Side-chain changes in a minibinder directed at a bacterial STAS/SEC14 domain protein

The target is a bacterial STAS/SEC14 domain-containing protein.

Target sequence: MKVTFESNQKYILVHAKGKIKPQAAKELFVRLLGFCTDKKIFKVIVDYRDVVGYPTIIDRLDYLKGVDAFHQTYLKLDMPKLRIAYVAPINLEITEPVVVDQREKLSFDSAATHDFESAKKWIMKEST

Starting minibinder: MKKSKKSKEELKEILKEMIEVYNELMSGIDIDDEEDIANAYPAAKSHSGMSGKIIEEIEEHDQ

Backbone model:
């Protein structure tokens, strides 16, 4: 999976392409927190529309558990909470009950959509 | 990490936890997969940068 990082004054944009793998996503999350810290921007859109493959529900749960644990250590350093929107390919179902139910238990704000403009609108809202 | 009101001992515990959680998160790397290795390097650089800032703050408590 190849990724590129862009930033503007409001948010960071990550473009990903190639085959999505659970391990590559975990590595990306660590890179992303470093980039957020360096840029002092904590709103992120991860655009997965050009990736191939469909991670299993087990793979997605394992990903969330791992990155949530890492983000919790990050927050202990008095860092701002991450707000991240995932833009999924149209053929990936994003209404997975576990993802929706787990968002209230994550240490960061997370949403998924198929529409980039919807992700932009969501990322700019206040977290409450 | 700007200034912290945390004690030296709290910072050491945070550093230990960050290392342990990072090692667990990276435990799935397939050493025979060139893509996993290529993606691991920039992740390690980010983790080292974050850990390095904690170490610097710990050393400032010795001043």
């Amino acid at each position: 999976m190849k990724v590129t990082f862009e930033s503007n004054q409001k948010y960071i944009l990550v473009h990903a392409k190639g085959k999505i793998k659970p391990q590559a996503a975990k590595e990306l999350f660590v890179r992303l927190l470093g980039f957020c810290t360096d840029k002092k921007i904590f709103k992120v859109i991860v655009d997965y529309r050009d990736v191939v493959g469909y991670p299993t529900i087990i793979d997605r749960l394992d990903y969330l558990k791992g990155v949530d644990a890492f983000h919790q250590t990050y927050l202990k350093l008095d860092m701002p909470k991450l707000r991240i929107a995932y833009v999924a390919p149209i053929n990936l179902e994003i209404t997975e009950p576990v993802v929706v139910d787990q968002r209230e238990k994550l240490s960061f704000d997370s949403a998924a959509t198929h529409d980039f403009e919807s992700a932009k609108k969501w990322i700019m809202k206040e977290s409450t | 990490m700007k200034k912290s009101k945390k004690s030296k001992e709290e910072l050491k515990e945070i550093l230990k936890e960050m290392i342990e959680v990072y090692n667990e998160l990276m435990s799935g790397i397939d050493i025979d997969d060139e893509e996993d290795i290529a993606n691991a390097y920039p992740a390690a650089k980010s983790h080292s940068g974050m850990s390095g800032k904690i170490i610097e703050e710990i050393e400032e408590h010795d001043q």

All structures and binding effects described here are computational predictions rather than laboratory measurements.

Following E17->L + L25->V + D33->N, predicted binding to the target is greatly reduced. In the starting binder, E17 of the first helix forms a salt bridge with target K76, L25 lies against target K26, G66 and F70, and the loop residue D33 pairs with target K21. The mutations remove both charges and shorten a hydrophobic side chain. The variant cannot be placed reliably on the target, so their separate effects are unknown.

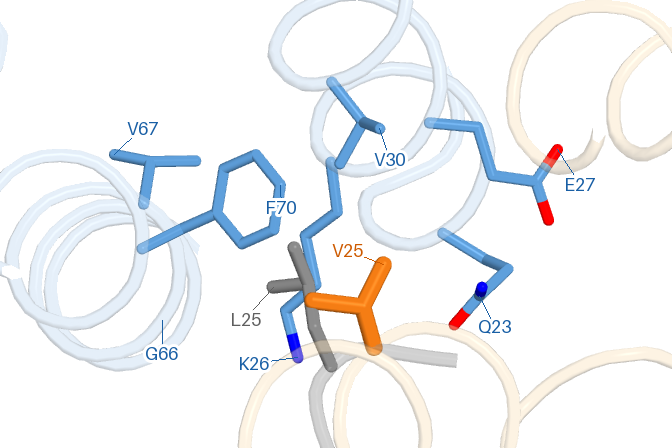
L25->V near target Q23, K26, G66 and F70, with the old side chain gray, the new one orange and the target's residues blue. In every panel, a dashed line is a polar contact in that particular model; the description keeps to bonds found in a majority of the models.

With E17->H + D33->E + M50->V in place, predicted binding is much weaker than for the starting design. Glutamate keeps the charge at binder position 33, but histidine is a poor substitute for the acid facing target K76. Valine is also shorter than M50, which reaches from the second helix to target F70 and Y74. Again the binding position is too uncertain to give new contacts.

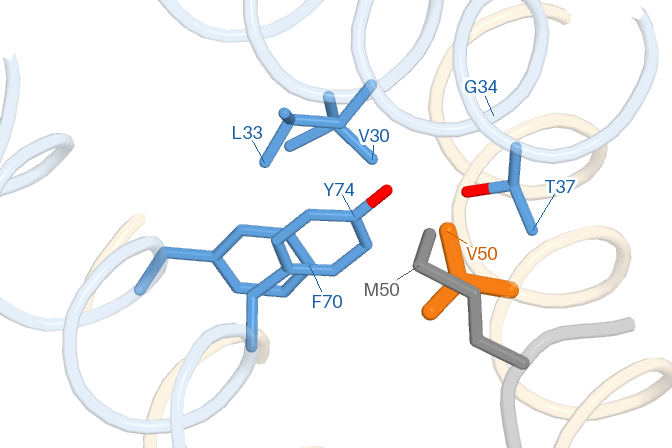
M50->V near target L33, G34, F70 and Y74.

The combination M1->I + E17->K + N39->A appears to hurt binding in the prediction. The binder's M1 rests on target L77 and M79, whereas isoleucine only grazes M79. Lysine at position 17 gives up the salt bridge to target K76 and most of the contact with T73. Alanine at position 39 still meets target E27, so the other two mutations are the likelier causes.

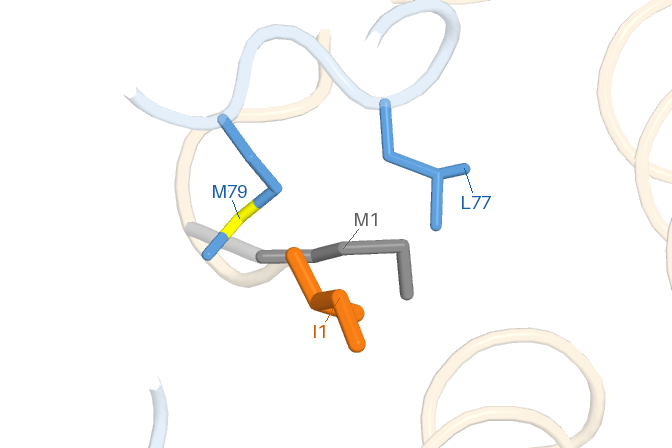
M1->I beside target L77 and M79.

Once E35->L + P42->H is introduced, the binder is expected to grip the target about as tightly as the starting design does. Leucine cannot keep the hydrogen bond from binder E35 to the backbone of target M1, but binder N39 takes it over. Histidine lies against target R31 as proline did, and binder D30 replaces D36 as a partner of target K21. These exchanges may offset one another, and the starting design is retained.

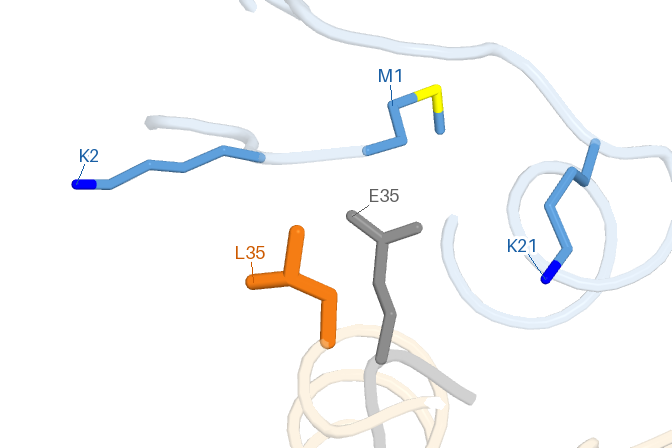
E35->L near target M1, K2 and K21.

After E17->W + D33->N + N39->D, modelled binding falls far below that of the starting design. Tryptophan spreads over target Q72, T73 and K76 but cannot form a salt bridge, and asparagine at position 33 only brushes target K21. The binder's new D39 sits close to the like charge of target E27, and its I14 leaves target L77. Broader packing does not seem to compensate for the lost charge pairs.

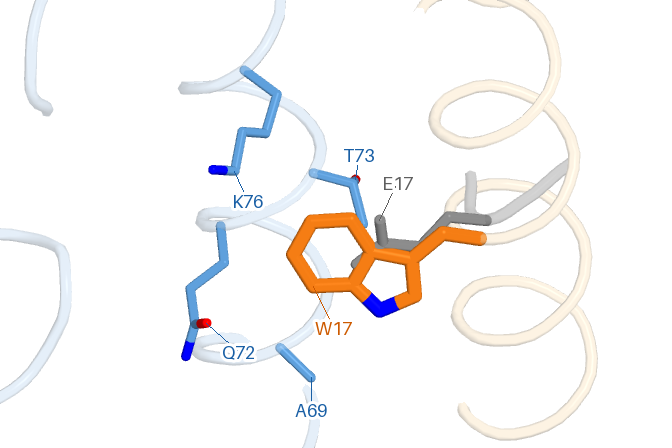
E17->W beside target Q72, T73 and K76.

The binder is next altered by Y22->L + D33->L, and its predicted grip is greatly loosened. Leucine replaces both the ring that the first helix sets against target V30 and F70 and the acid that pairs with target K21. No dependable arrangement of the complex emerges, and either loss could be responsible.

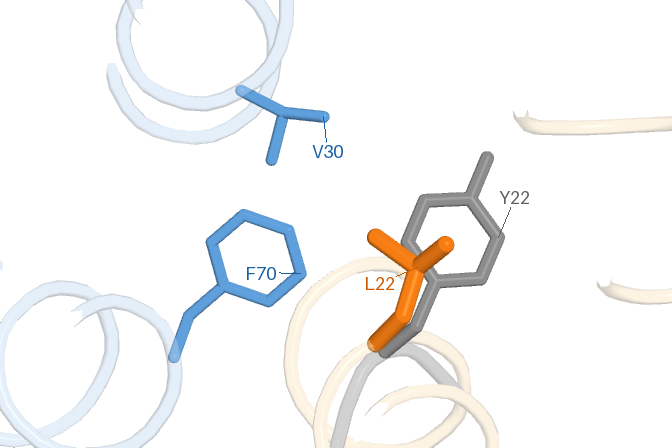
Y22->L near target V30 and F70.

Following K6->E + G28->N, computed binding is sharply reduced. The binder's K6, in the loop before the first helix, hydrogen-bonds to the backbone of target K76 and forms a salt bridge with D78, while its G28 hardly reaches target Q23. Glutamate would put a negative charge beside the target's aspartate. Repulsion is plausible, although the variant's placement is too uncertain to confirm it.

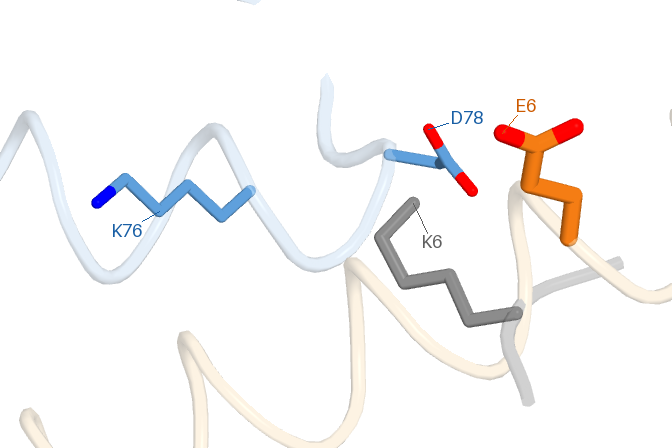
K6->E near target K76 and D78, with the variant laid onto the earlier design's pose.

With M18->F + Y22->F in place, predicted binding is stronger than for the starting design. Methionine at position 18 touches target T73, and phenylalanine reaches F70 as well. The binder's F22 keeps the contacts of tyrosine with target V30 and F70. In the second helix, M50 moves from target F70 toward G34, and K53 gains a salt bridge with target D38. Two nonpolar rings plausibly suit the surface around F70, though neither is tested alone. Both mutations are carried forward in what is now the best design so far.

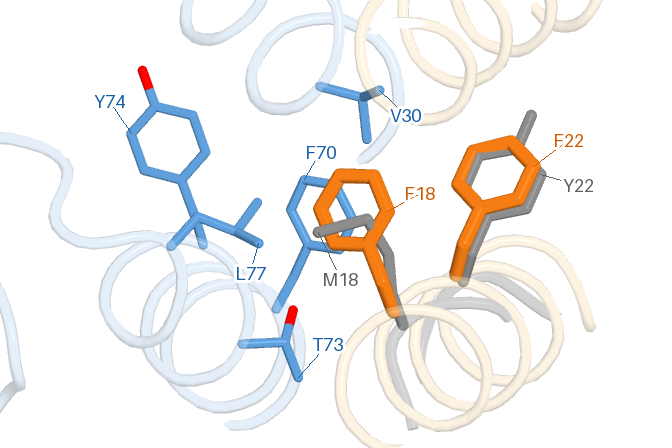
M18->F + Y22->F near target V30, F70, T73 and Y74.

The combination F18->Y + F22->Y + S46->D appears to hurt predicted binding badly. Both tyrosines keep the contacts of the phenylalanines, while position 46 shifts from target V30 to G34. The binder loses the contact of M50 with target G34 and the bridge from K53 to target D38, and its D36 approaches the like-charged target E27. Since the starting design already had Y22, the new hydroxyl at position 18 and the charge at 46 are the stronger suspects.

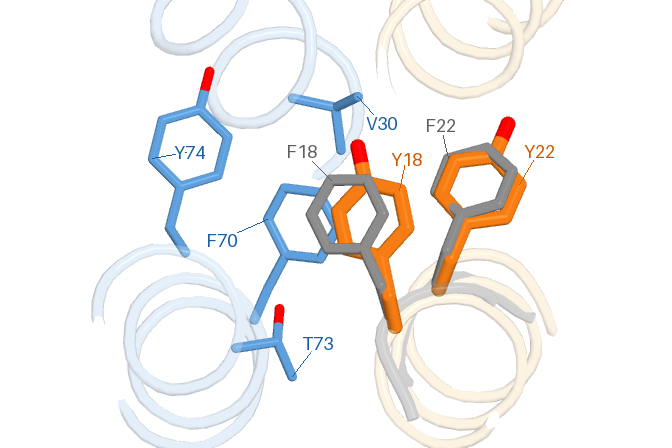
F18->Y + F22->Y near target V30, F70 and T73.

Once F18->L + V21->A + I29->F is introduced, the binder is expected to grip far more loosely than the best design so far. Leucine still meets target F70 and T73, but alanine at position 21 keeps only F70, losing A69 and T73. Phenylalanine in the loop merely skims target Q23, on which isoleucine rested, and the bridge from binder K53 to target D38 disappears. The smaller side chains may leave the first helix underpacked.

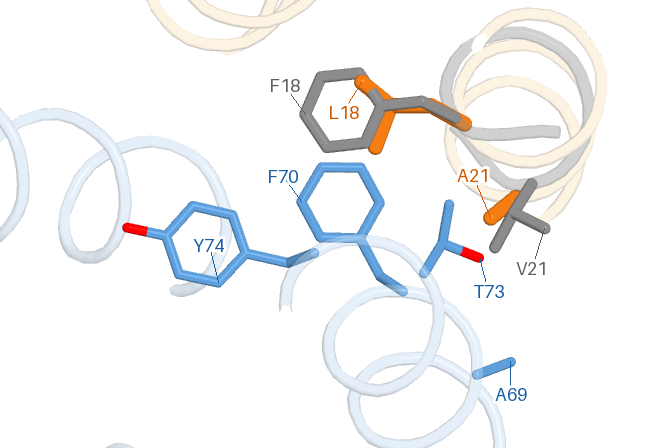
V21->A + F18->L near target A69, F70 and T73.

After D30->N + M50->V, modelled binding drops far below that of the best design so far. Binder position 30 has no lasting target contact with either side chain. M50, however, lies against target L33, G34 and Y74, whereas valine makes only glancing contact with Y74 and L77. Binder S46 also leaves target V30, and binder K53 parts from target D38. The short, branched valine probably cannot support this part of the second helix as methionine does.

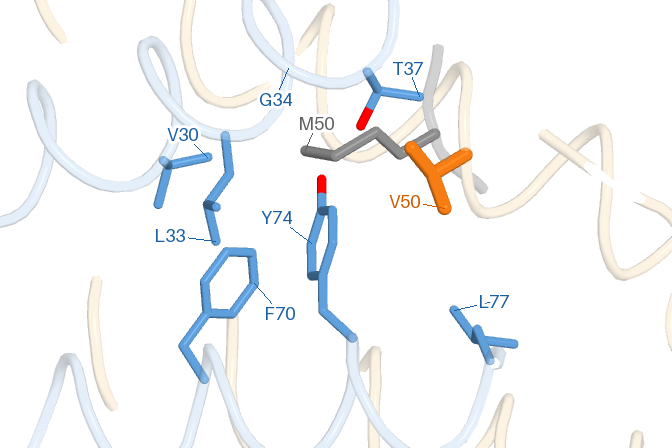
M50->V near target L33, G34, Y74 and L77.

The binder is then altered by V21->L + M50->V, which greatly loosens its predicted grip. Leucine at position 21 keeps target A69 and F70 but gives up T73. Valine at position 50 again loses the packing on target L33, G34 and Y74, and binder S46 again leaves target V30. The repetition points toward M50->V, without separating it from its partner.

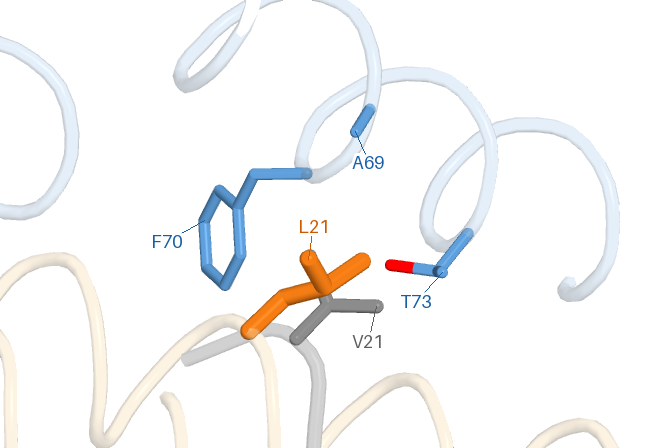
V21->L beside target A69, F70 and T73.

Following V21->L + N39->D + P42->L, predicted binding is enhanced. The binder's L21 meets target A69 and F70 just as in the previous variant, which strengthens the suspicion that M50->V caused that decline. L42 lies against target R31 as proline did, and leucine may suit the second helix better. Binder L25 and A40 gain contacts with target E27, the latter through a backbone hydrogen bond. However, D39 places a like charge near E27 where asparagine made only faint contact, and binder H47 leaves target F70. The contacts do not clearly explain the gain or assign it to one mutation. All three are carried forward as the new best design so far.

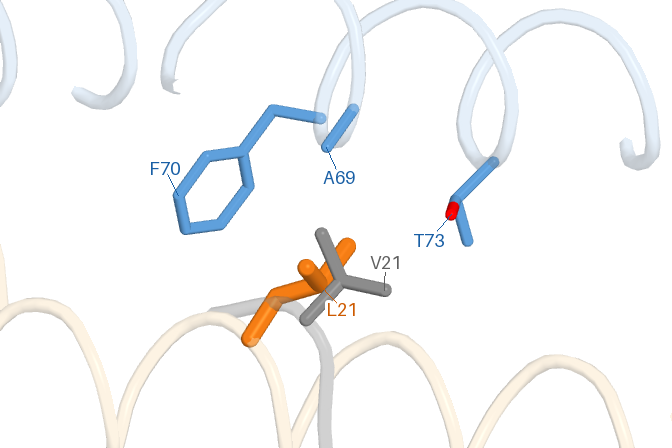
V21->L with target A69, F70 and T73.

With K2->E + D30->N + S46->G in place, predicted binding is much weaker than for the best design so far. Binder positions 2 and 30 make no persistent target contact before or after. S46 now rests against target R31, whereas glycine only grazes G34. Binder F22 loses target F70, and A40 loses its hydrogen bond to target E27. Glycine removes a side chain and tends to destabilize helices, which may account for these wider changes.

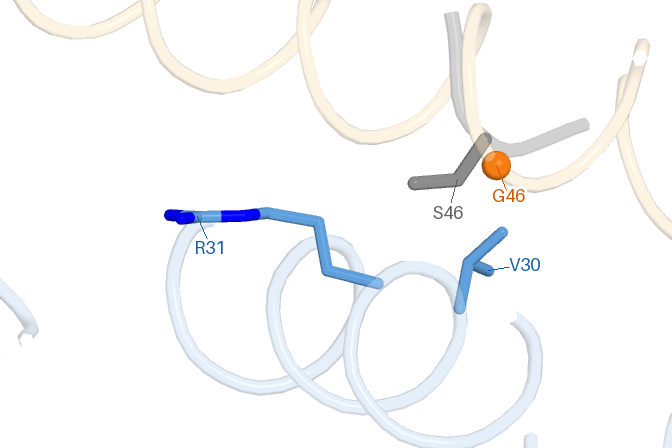
S46->G near target V30 and R31.

The pair M1->L + S46->G appears to hurt predicted binding severely. Leucine reaches target M79, where the binder's M1 no longer had a stable contact, but glycine again gives up target R31. The binder shifts on the target, breaking the bridge from its D33 to target K21 and the hydrogen bond from its E35 to target M1. The mutation shared with the previous variant, S46->G, is the likelier cause.

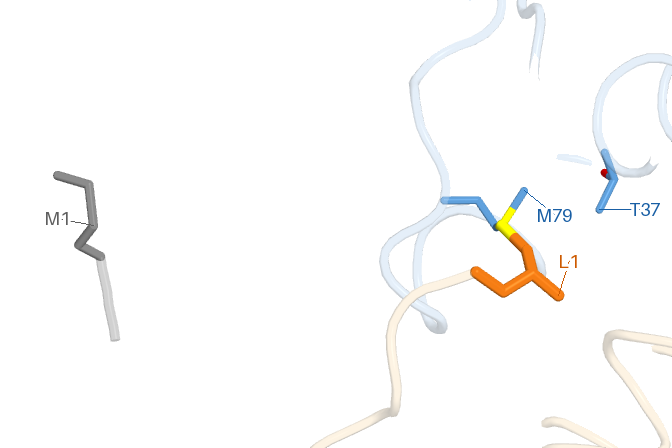
M1->L with target T37 and M79, the old binder laid onto the new pose.

Once S46->G + H47->A + M50->V is introduced, the expected grip is far looser than that of the best design so far. All three mutations shrink side chains on the second helix. Position 46 loses target R31, position 47 stays marginal beside target V30, and position 50 trades target L33 and G34 for Y74. The first helix is affected too, as binder F18 leaves target T73 and F22 leaves target F70, suggesting that the helices depend on each other for their seating.

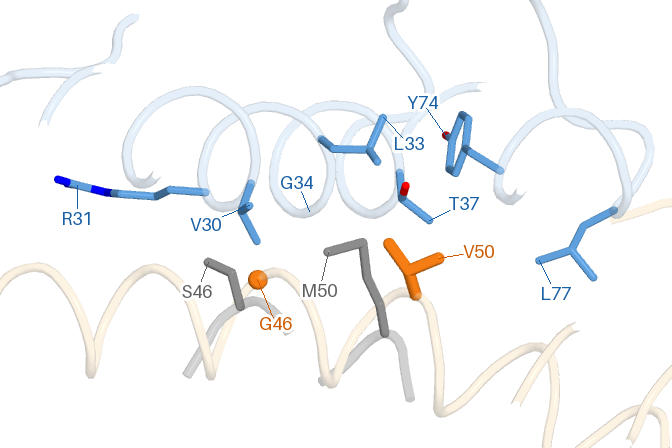
M50->V + S46->G near target V30, R31, L33, G34 and Y74.

After K6->Y + H47->E + I54->L, modelled binding falls far below that of the best design so far. Tyrosine removes the charge that pairs with target D78, glutamate brings a charge near the hydrophobic target V30, and leucine reshapes the side chain resting on target L77. The complex is too poorly defined to show which matters most.

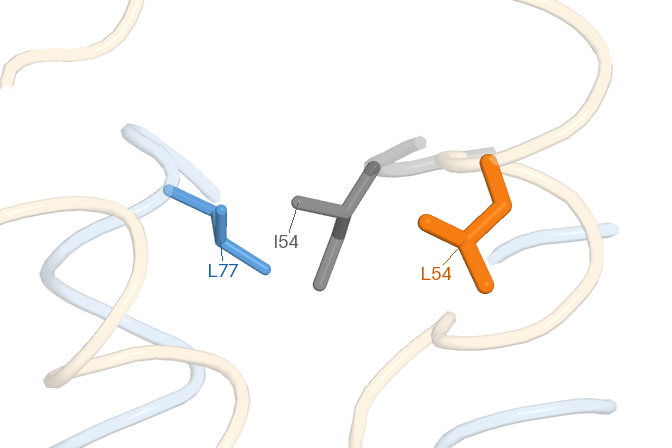
I54->L near target L77, with the variant laid onto the earlier design's pose.

The binder is altered by K6->H + F18->L + L21->T, and its predicted grip is greatly loosened. Histidine keeps the bond to the backbone of target K76, but the salt bridge with D78 becomes a hydrogen bond. Leucine and threonine meet the same target residues as their predecessors, among A69, F70 and T73, though with less nonpolar bulk. Binder D36 also loses target K21, and M50 loses target G34. Keeping the same neighbours thus seems insufficient when charge and size are reduced.

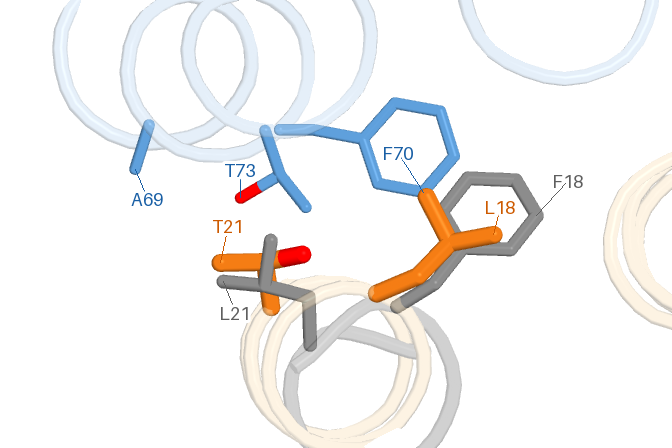
L21->T + F18->L near target A69, F70 and T73.

The best design overall carries M18->F + V21->L + Y22->F + N39->D + P42->L. It is predicted to bind far better than the starting design, and its interface is modelled with confidence.

Final minibinder: MKKSKKSKEELKEILKEFIELFNELMSGIDIDDEEDIADAYLAAKSHSGMSGKIIEEIEEHDQ

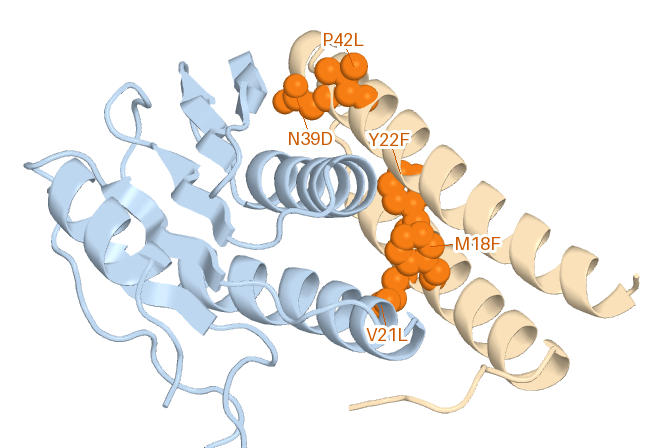
The whole final complex, with the target pale blue, the binder pale orange and the side chains that differ from the start as orange spheres.

The predictions favor a hydrophobic face on the binder's first helix, covering target V30, A69, F70 and T73, with phenylalanine at positions 18 and 22 and leucine at 21 and 25. On the second helix they favor the long methionine at position 50 against target L33 and G34, and serine at 46 beside target R31. Leucine at 42 also meets R31, while isoleucines at 14 and 54 rest on target L77.

Around this core, the predictions favor complementary charges: binder K6 for target D78, E17 for target K76, D33 and D36 for target K21, and K53 for target D38. D39 is tolerated beside target E27 but is not shown to help. The changes to avoid are replacing K6, E17 or D33, putting valine at 50 or glycine or aspartate at 46, and making the first helix's face smaller or more polar. Because every variant combines mutations, these preferences remain inferences, best supported where a position recurs with different partners.